The target is a stage 0 sporulation protein A homolog from Eubacteriales, possibly just one domain of it. Its site lies mainly on two helices and the adjoining loops, where exposed hydrophobic side chains are bordered by charged ones.

Target sequence: MRNIIIISKNDELKRQLTSILTCTGYPHIYSSYDCMKTLSLVYRLNPKLIIIDMELPSIIFNDLLKLFSQPMKKIMLFIAPHSDVDANILILIKKGYSHFVIHPITEQLLINQVKEIMDQDNS

Starting minibinder, 67 residues: SEEEEEEEAEREELEKILRKFLRFFFKKHPEEFEKRARKNGAEGDLSEKEKDEQYDKIFERLISGDN

Predicted starting complex, target first:
Amino acid sequence: MRNIIIISKNDELKRQLTSILTCTGYPHIYSSYDCMKTLSLVYRLNPKLIIIDMELPSIIFNDLLKLFSQPMKKIMLFIAPHSDVDANILILIKKGYSHFVIHPITEQLLINQVKEIMDQDNS
Amino acid sequence: SEEEEEEEAEREELEKILRKFLRFFFKKHPEEFEKRARKNGAEGDLSEKEKDEQYDKIFERLISGDN
């Protein structure tokens, strides 16, 4: 089962992501913005993709990055606020994260990153 | 089978990571630890052994879907 966790407080973003993912064939979507709920979901679902909103409060965002260690870095997809916010993205790249979608989100941009992550060794 | 053994090993590694994160989180947010320990019946200052027991209890409740 290809479970997806979306971590965001932004309801409009969550609706947009859910609509695109569901219509493209990824219907098993769960959401959270809390570290403890996220921990529980990660354990129980063993997700294949984690989408995280970079506009989360910095305390929550930084705590969540501590949760996502080496094996989970490969399944992280970050939603960034705009293309000129390069310092934060560069820091994440140096930490080993490699998948980003910058606003405005299009179906093509999102699904390209989702497929790259889902096509990793998941058998 | 080998596939089942690999999945179990991945599961055990995931659990280690999540338990380590829980300790990090409660060190950073001791009020959240105290709140949850009190729900498990702990009162007052806890020894290091009692804290370890609370970390285990809290983790088990989180992964079962309890509060």

All structures and effects on binding here are a model's predictions, plausible perhaps, but never measured. At the start, the binder's first helix ran across the target's C35, M36, L39 and Y43 and reached D63, K66 and L67, supported by its second and third helices.

The first variant was E15K, in the binder's first helix, where the glutamate only grazed target Y43. It was predicted to bind better and was carried forward. The lysine lay against Y43, perhaps because its long aliphatic stem suited the ring, and binder F21 gained contact with target M36.

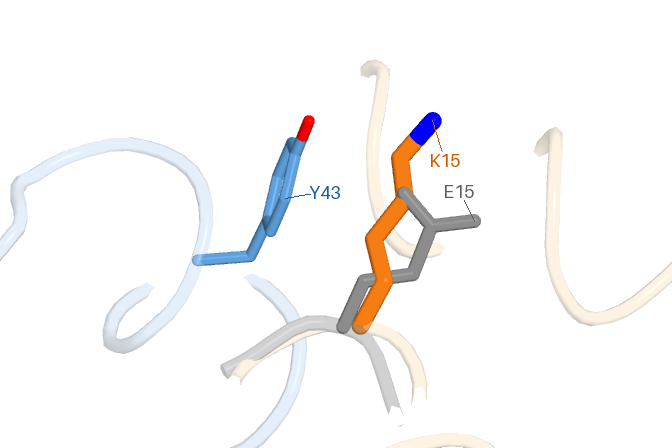
E15K beside target Y43, with the old side chain gray, the new one orange and target residues blue. Here and below, any dashes link polar atoms that lie close in one sampled model; the text goes by what most predictions agree on, which may be fewer bonds.

S64K replaced a third-helix serine that brushed target R44. Predicted binding was about the same, so the serine stayed. The lysine made equally little contact, as might be expected at the rim.

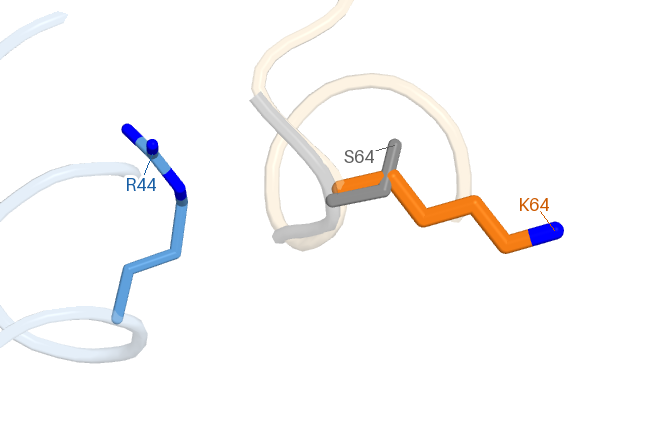
S64K and target R44.

Next door, I63K changed an isoleucine resting on target Y43. This variant was predicted to bind worse. Lysine still reached the ring, but a flexible, charged chain was probably a poorer cover than a branched hydrocarbon.

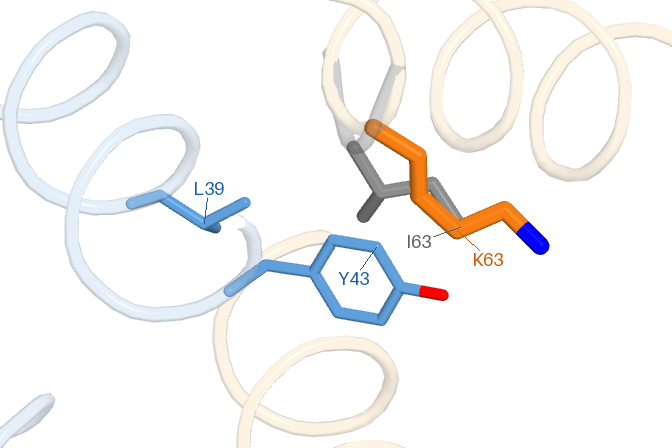
I63K with target L39 and Y43.

F24N+F59M altered a first-helix phenylalanine lying against target K66 and a third-helix one at the fringe of target L39. The pair was predicted to bind far worse, and the binder could no longer be placed reliably. Losing aromatic surface may have hurt the interface or the fold, but this variant could not separate the substitutions.

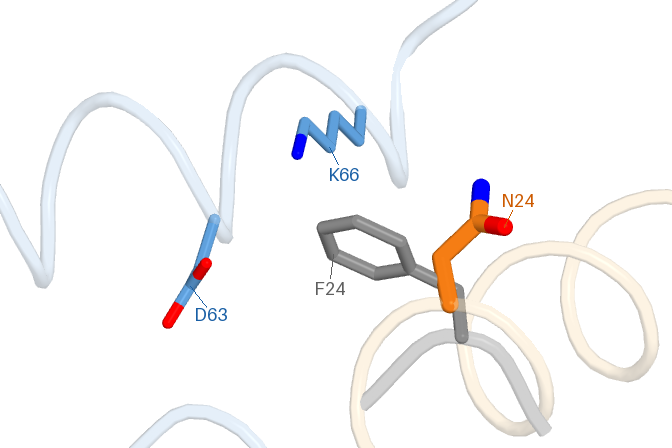
F24N with target D63 and K66.

L18W enlarged a first-helix leucine seated on target L39 and Y43. Predicted binding was far worse, with no trustworthy arrangement of the complex. Tryptophan was presumably too bulky for this central position.

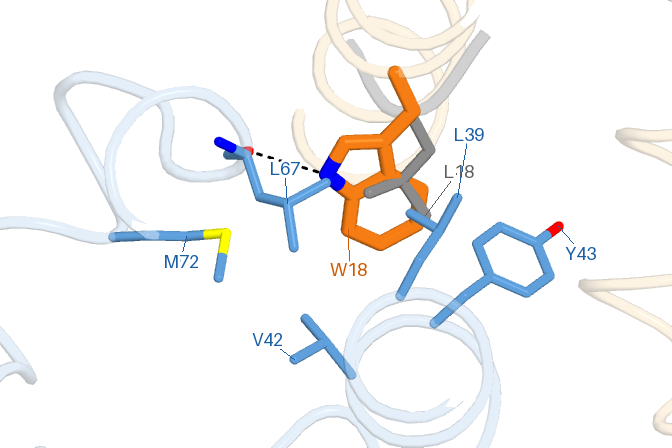
L18W among target L39, V42, Y43, L67 and M72.

I17H changed the preceding residue, which touched P71 in a target loop. The variant was predicted to bind better and became the best design so far. Histidine hydrogen-bonded to the target backbone at K66, L67 and S69 and nestled against F68 and S69, while binder L18 gained target L67 and binder F21 lost target M36. Backbone groups at the end of a helix often lack partners, and an imidazole can serve them where isoleucine cannot.

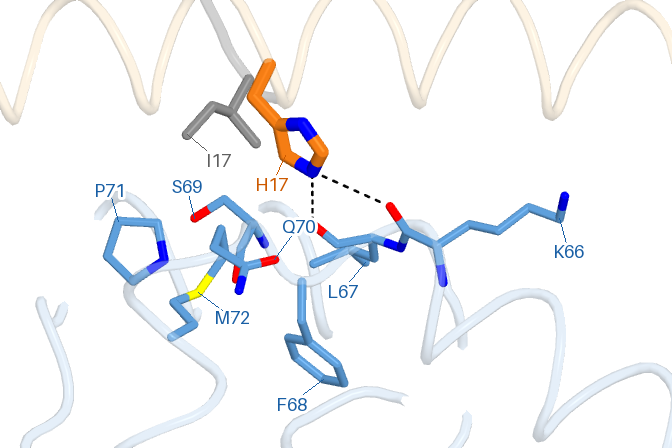
I17H beside the target stretch from K66 to M72.

K15E+F25Y restored the glutamate beside target Y43 and added a hydroxyl to a first-helix ring covering target C35 and M36. Predicted binding hardly changed, and neither substitution was kept. Both new residues retained those partners, although binder L14 lost target Y43 and binder L22 lost target L39. Either the effects offset each other or the lysine mattered little in this setting.

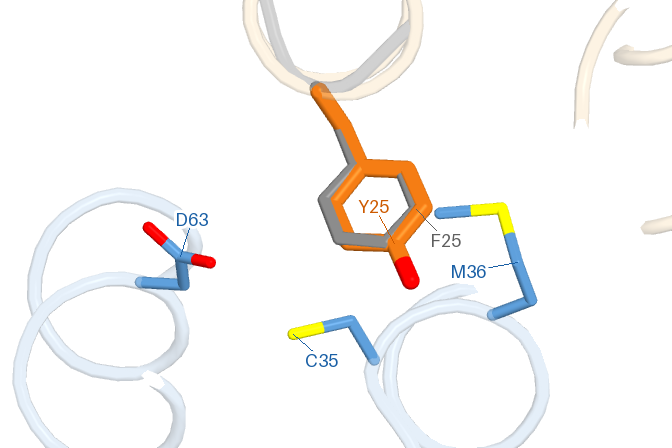
F25Y with target C35, M36 and D63.

E6M+L14R combined two first-helix substitutions, at a glutamate with no consistent target contact and a leucine touching target V42, Y43 and M72. Together they were predicted to bind far worse. The methionine stayed clear of the target, while arginine traded the hydrophobic contacts for a hydrogen bond to target N46. That trade was the likelier cause, though it was not isolated.

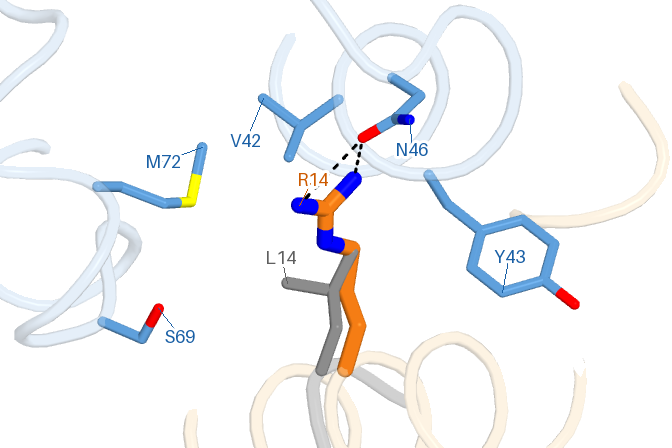
L14R with target V42, Y43, N46, S69 and M72.

F21Y+R36Y changed a first-helix ring set among target C35, L39, K66 and L67, and a second-helix arginine lying on target M36. This pair was predicted to bind better, and both substitutions joined the best design so far. Binder Y21 gave up L39 but added target M36 and D63, with a hydrogen bond to the D63 backbone, while binder Y36 kept contact with M36. A hydroxyl anchoring the first ring and an aromatic face against methionine were both plausible gains, so the credit could not be divided.

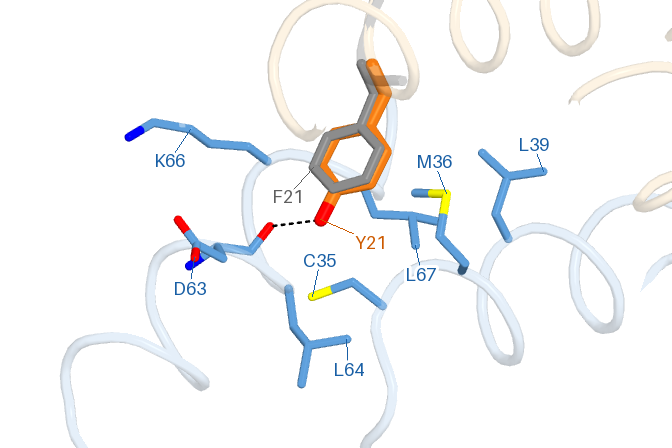
F21Y among target C35, M36, L39, D63, L64, K66 and L67.

L22F enlarged a first-helix leucine that touched target M36. The result was predicted to bind far worse. Phenylalanine still met M36, but binder Y36 lost it, binder F59 lost target L39, and binder H17 lost its bond to target K66. The ring may have crowded the binder's helices out of position.

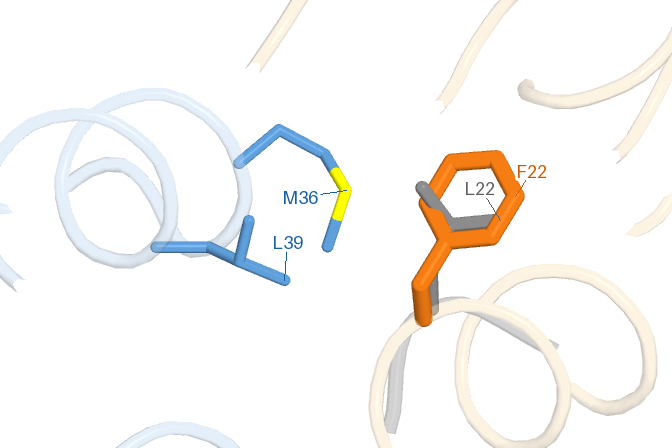
L22F with target M36 and L39.

L14D put a carboxylate in place of the leucine against target V42 and Y43. It was predicted to bind far worse, and the aspartate held no lasting contact with the target. Taken with the arginine variant, this suggested that the patch wanted hydrocarbon and was poorly served by either charge.

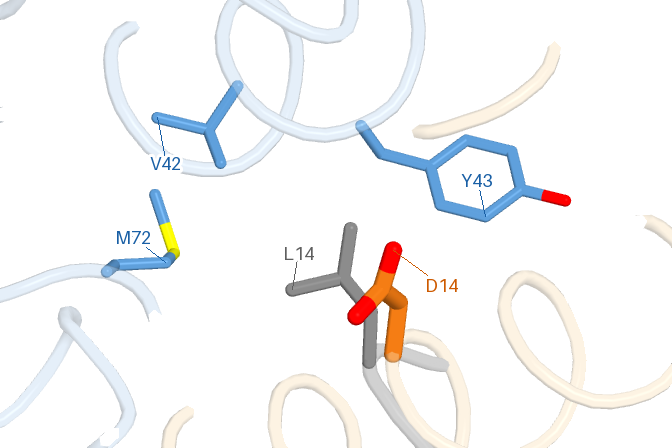
L14D near target V42, Y43 and M72.

F26Y added a hydroxyl to another first-helix ring on target M36. Predicted binding became worse. The tyrosine kept that contact while binder Y36 lost it, hinting that the tight cluster around the methionine had little room for a polar addition.

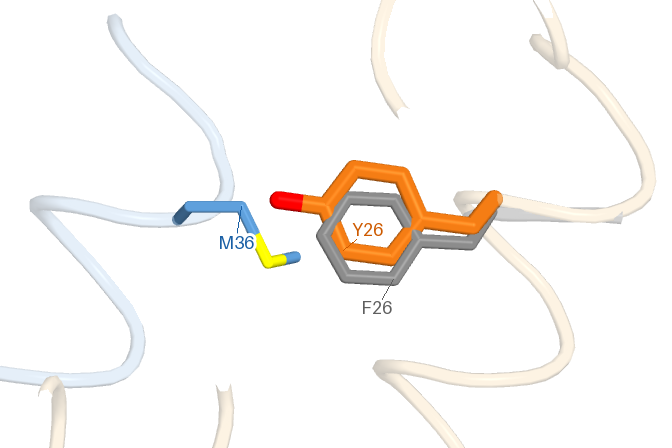
F26Y and target M36.

H17L+Y21W replaced the histidine bonded to the target backbone at K66 and L67 and the tyrosine bonded to that of D63. The combination was predicted to bind far worse. Tryptophan preserved the D63 bond and most neighbors, whereas leucine shifted to target Q70 and P71 with no hydrogen bonds. The missing histidine was the more obvious suspect, though tryptophan's bulk could have contributed.

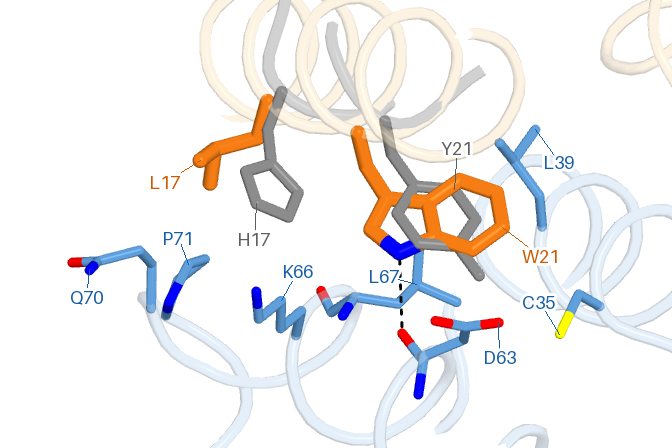
H17L+Y21W with target C35, L39, D63, K66, L67, Q70 and P71.

Y21V shrank the tyrosine spanning target C35, M36, D63, K66 and L67. This variant was predicted to bind worse. Valine reached only K66, and binder H17 lost its bond to target L67. A short side chain apparently could neither bridge the two target helices nor replace the hydroxyl's bond.

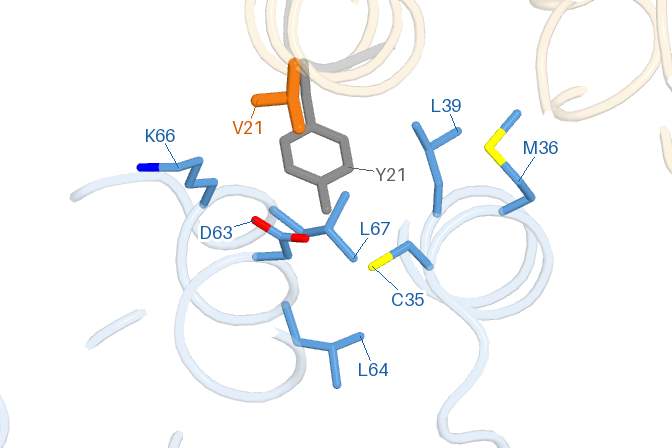
Y21V with target C35, M36, L39, D63, L64, K66 and L67.

S64P returned to the serine at the edge of target R44. With proline, the binder was predicted to bind worse. Contact with R44 increased, but binder F59 and L62 lost target L39, and L62 also lost target S40. Since lysine had been tolerated, the trouble was probably a distorted backbone in the third helix.

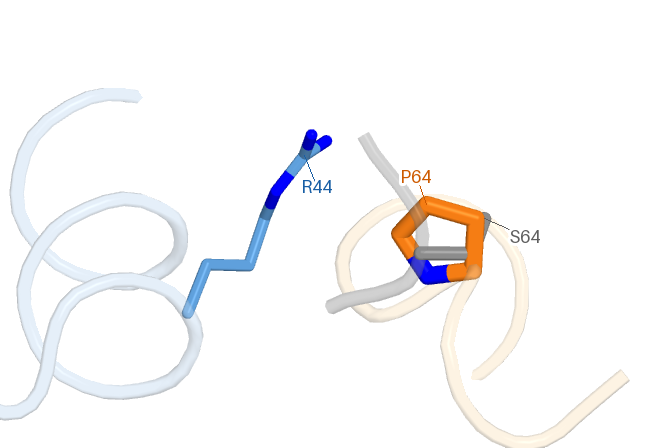
S64P and target R44.

L18A trimmed the leucine that now touched target L39, Y43 and L67. Predicted binding was far worse. Alanine retained only L39, binder F59 and L62 both lost that residue, and binder R11 lost a hydrogen bond to the target's Y43 backbone. Alanine likely left a hole where tryptophan had overfilled the space.

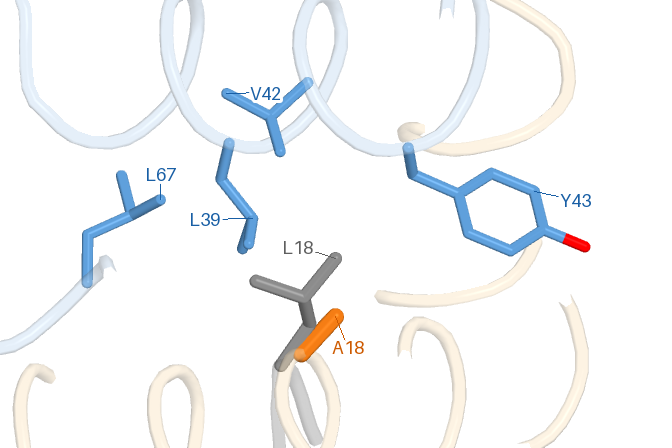
L18A among target L39, V42, Y43 and L67.

F59M was made alone, at the phenylalanine resting on target L39. It was predicted to bind about as well as the best design so far and was not adopted. Methionine only skimmed L39, and binder H17 lost its bond to target K66. This tolerance pointed to F24N as the damaging half of the earlier pair, although the surrounding sequence had since changed.

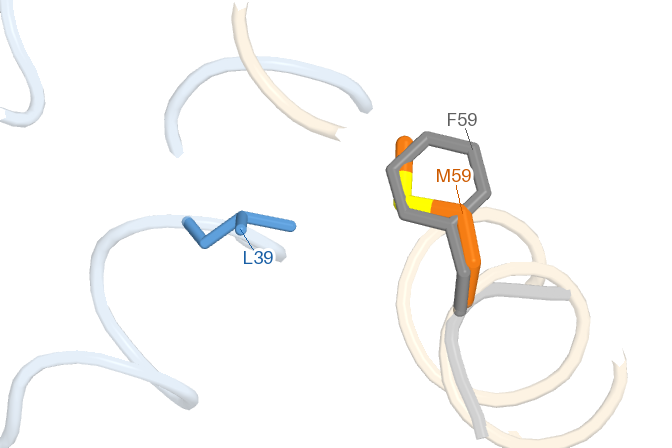
F59M and target L39.

I63P replaced the third-helix isoleucine on target Y43. It was predicted to bind far worse. Proline still touched Y43, but across the interface binder H17, L18 and Y21 lost their links to target K66, L67 and C35, respectively. Despite some new contacts, a disturbed helix had probably reseated the binder.

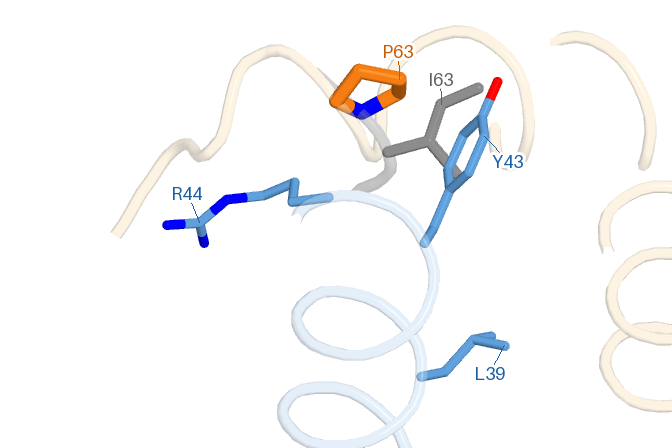
I63P with target L39, Y43 and R44.

The best design overall carried E15K+I17H+F21Y+R36Y. It was predicted to bind far better than the start, with a confidently modelled interface.

Final sequence: SEEEEEEEAEREELKKHLRKYLRFFFKKHPEEFEKYARKNGAEGDLSEKEKDEQYDKIFERLISGDN

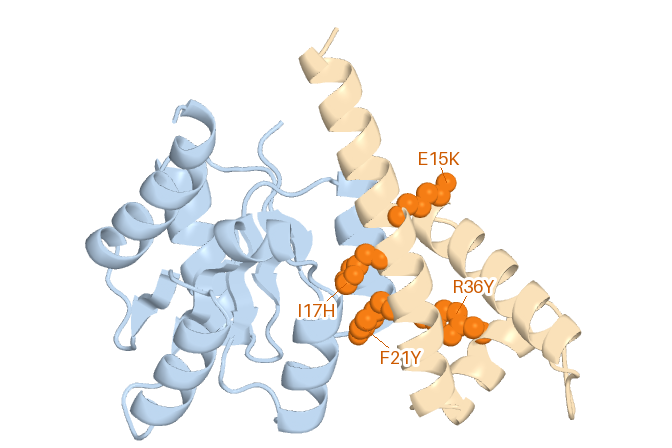
The final complex, with the target pale blue, the binder pale orange and side chains that differ from the start as orange spheres.

For this target, the predictions favored a hydrophobic core of well-matched size, edged by hydrogen bonds to the target's backbone. Binder L14, L18 and I63 supplied aliphatic cover for target L39, V42 and Y43, with leucine at 18 preferred over both larger and smaller residues. Binder L22, F25, F26, Y36 and L62 surrounded target M36, and the ring of binder F24 on target K66 was probably worth preserving. The polar anchors were histidine at 17, bonded to the backbone of target K66 and L67, and tyrosine at 21, whose ring bridged the helices and bonded to the backbone of target D63. Binder K28 and H29 also engaged D63, but were never varied.

Lysine at binder position 15 was favored, with some doubt about how much it mattered, while methionine at 59 and lysine at 64 were tolerated. The predictions argued against charge at 14 or 63, extra bulk at 18 or 22, small residues at 18 or 21, a hydroxyl at 26, and proline at 63 or 64.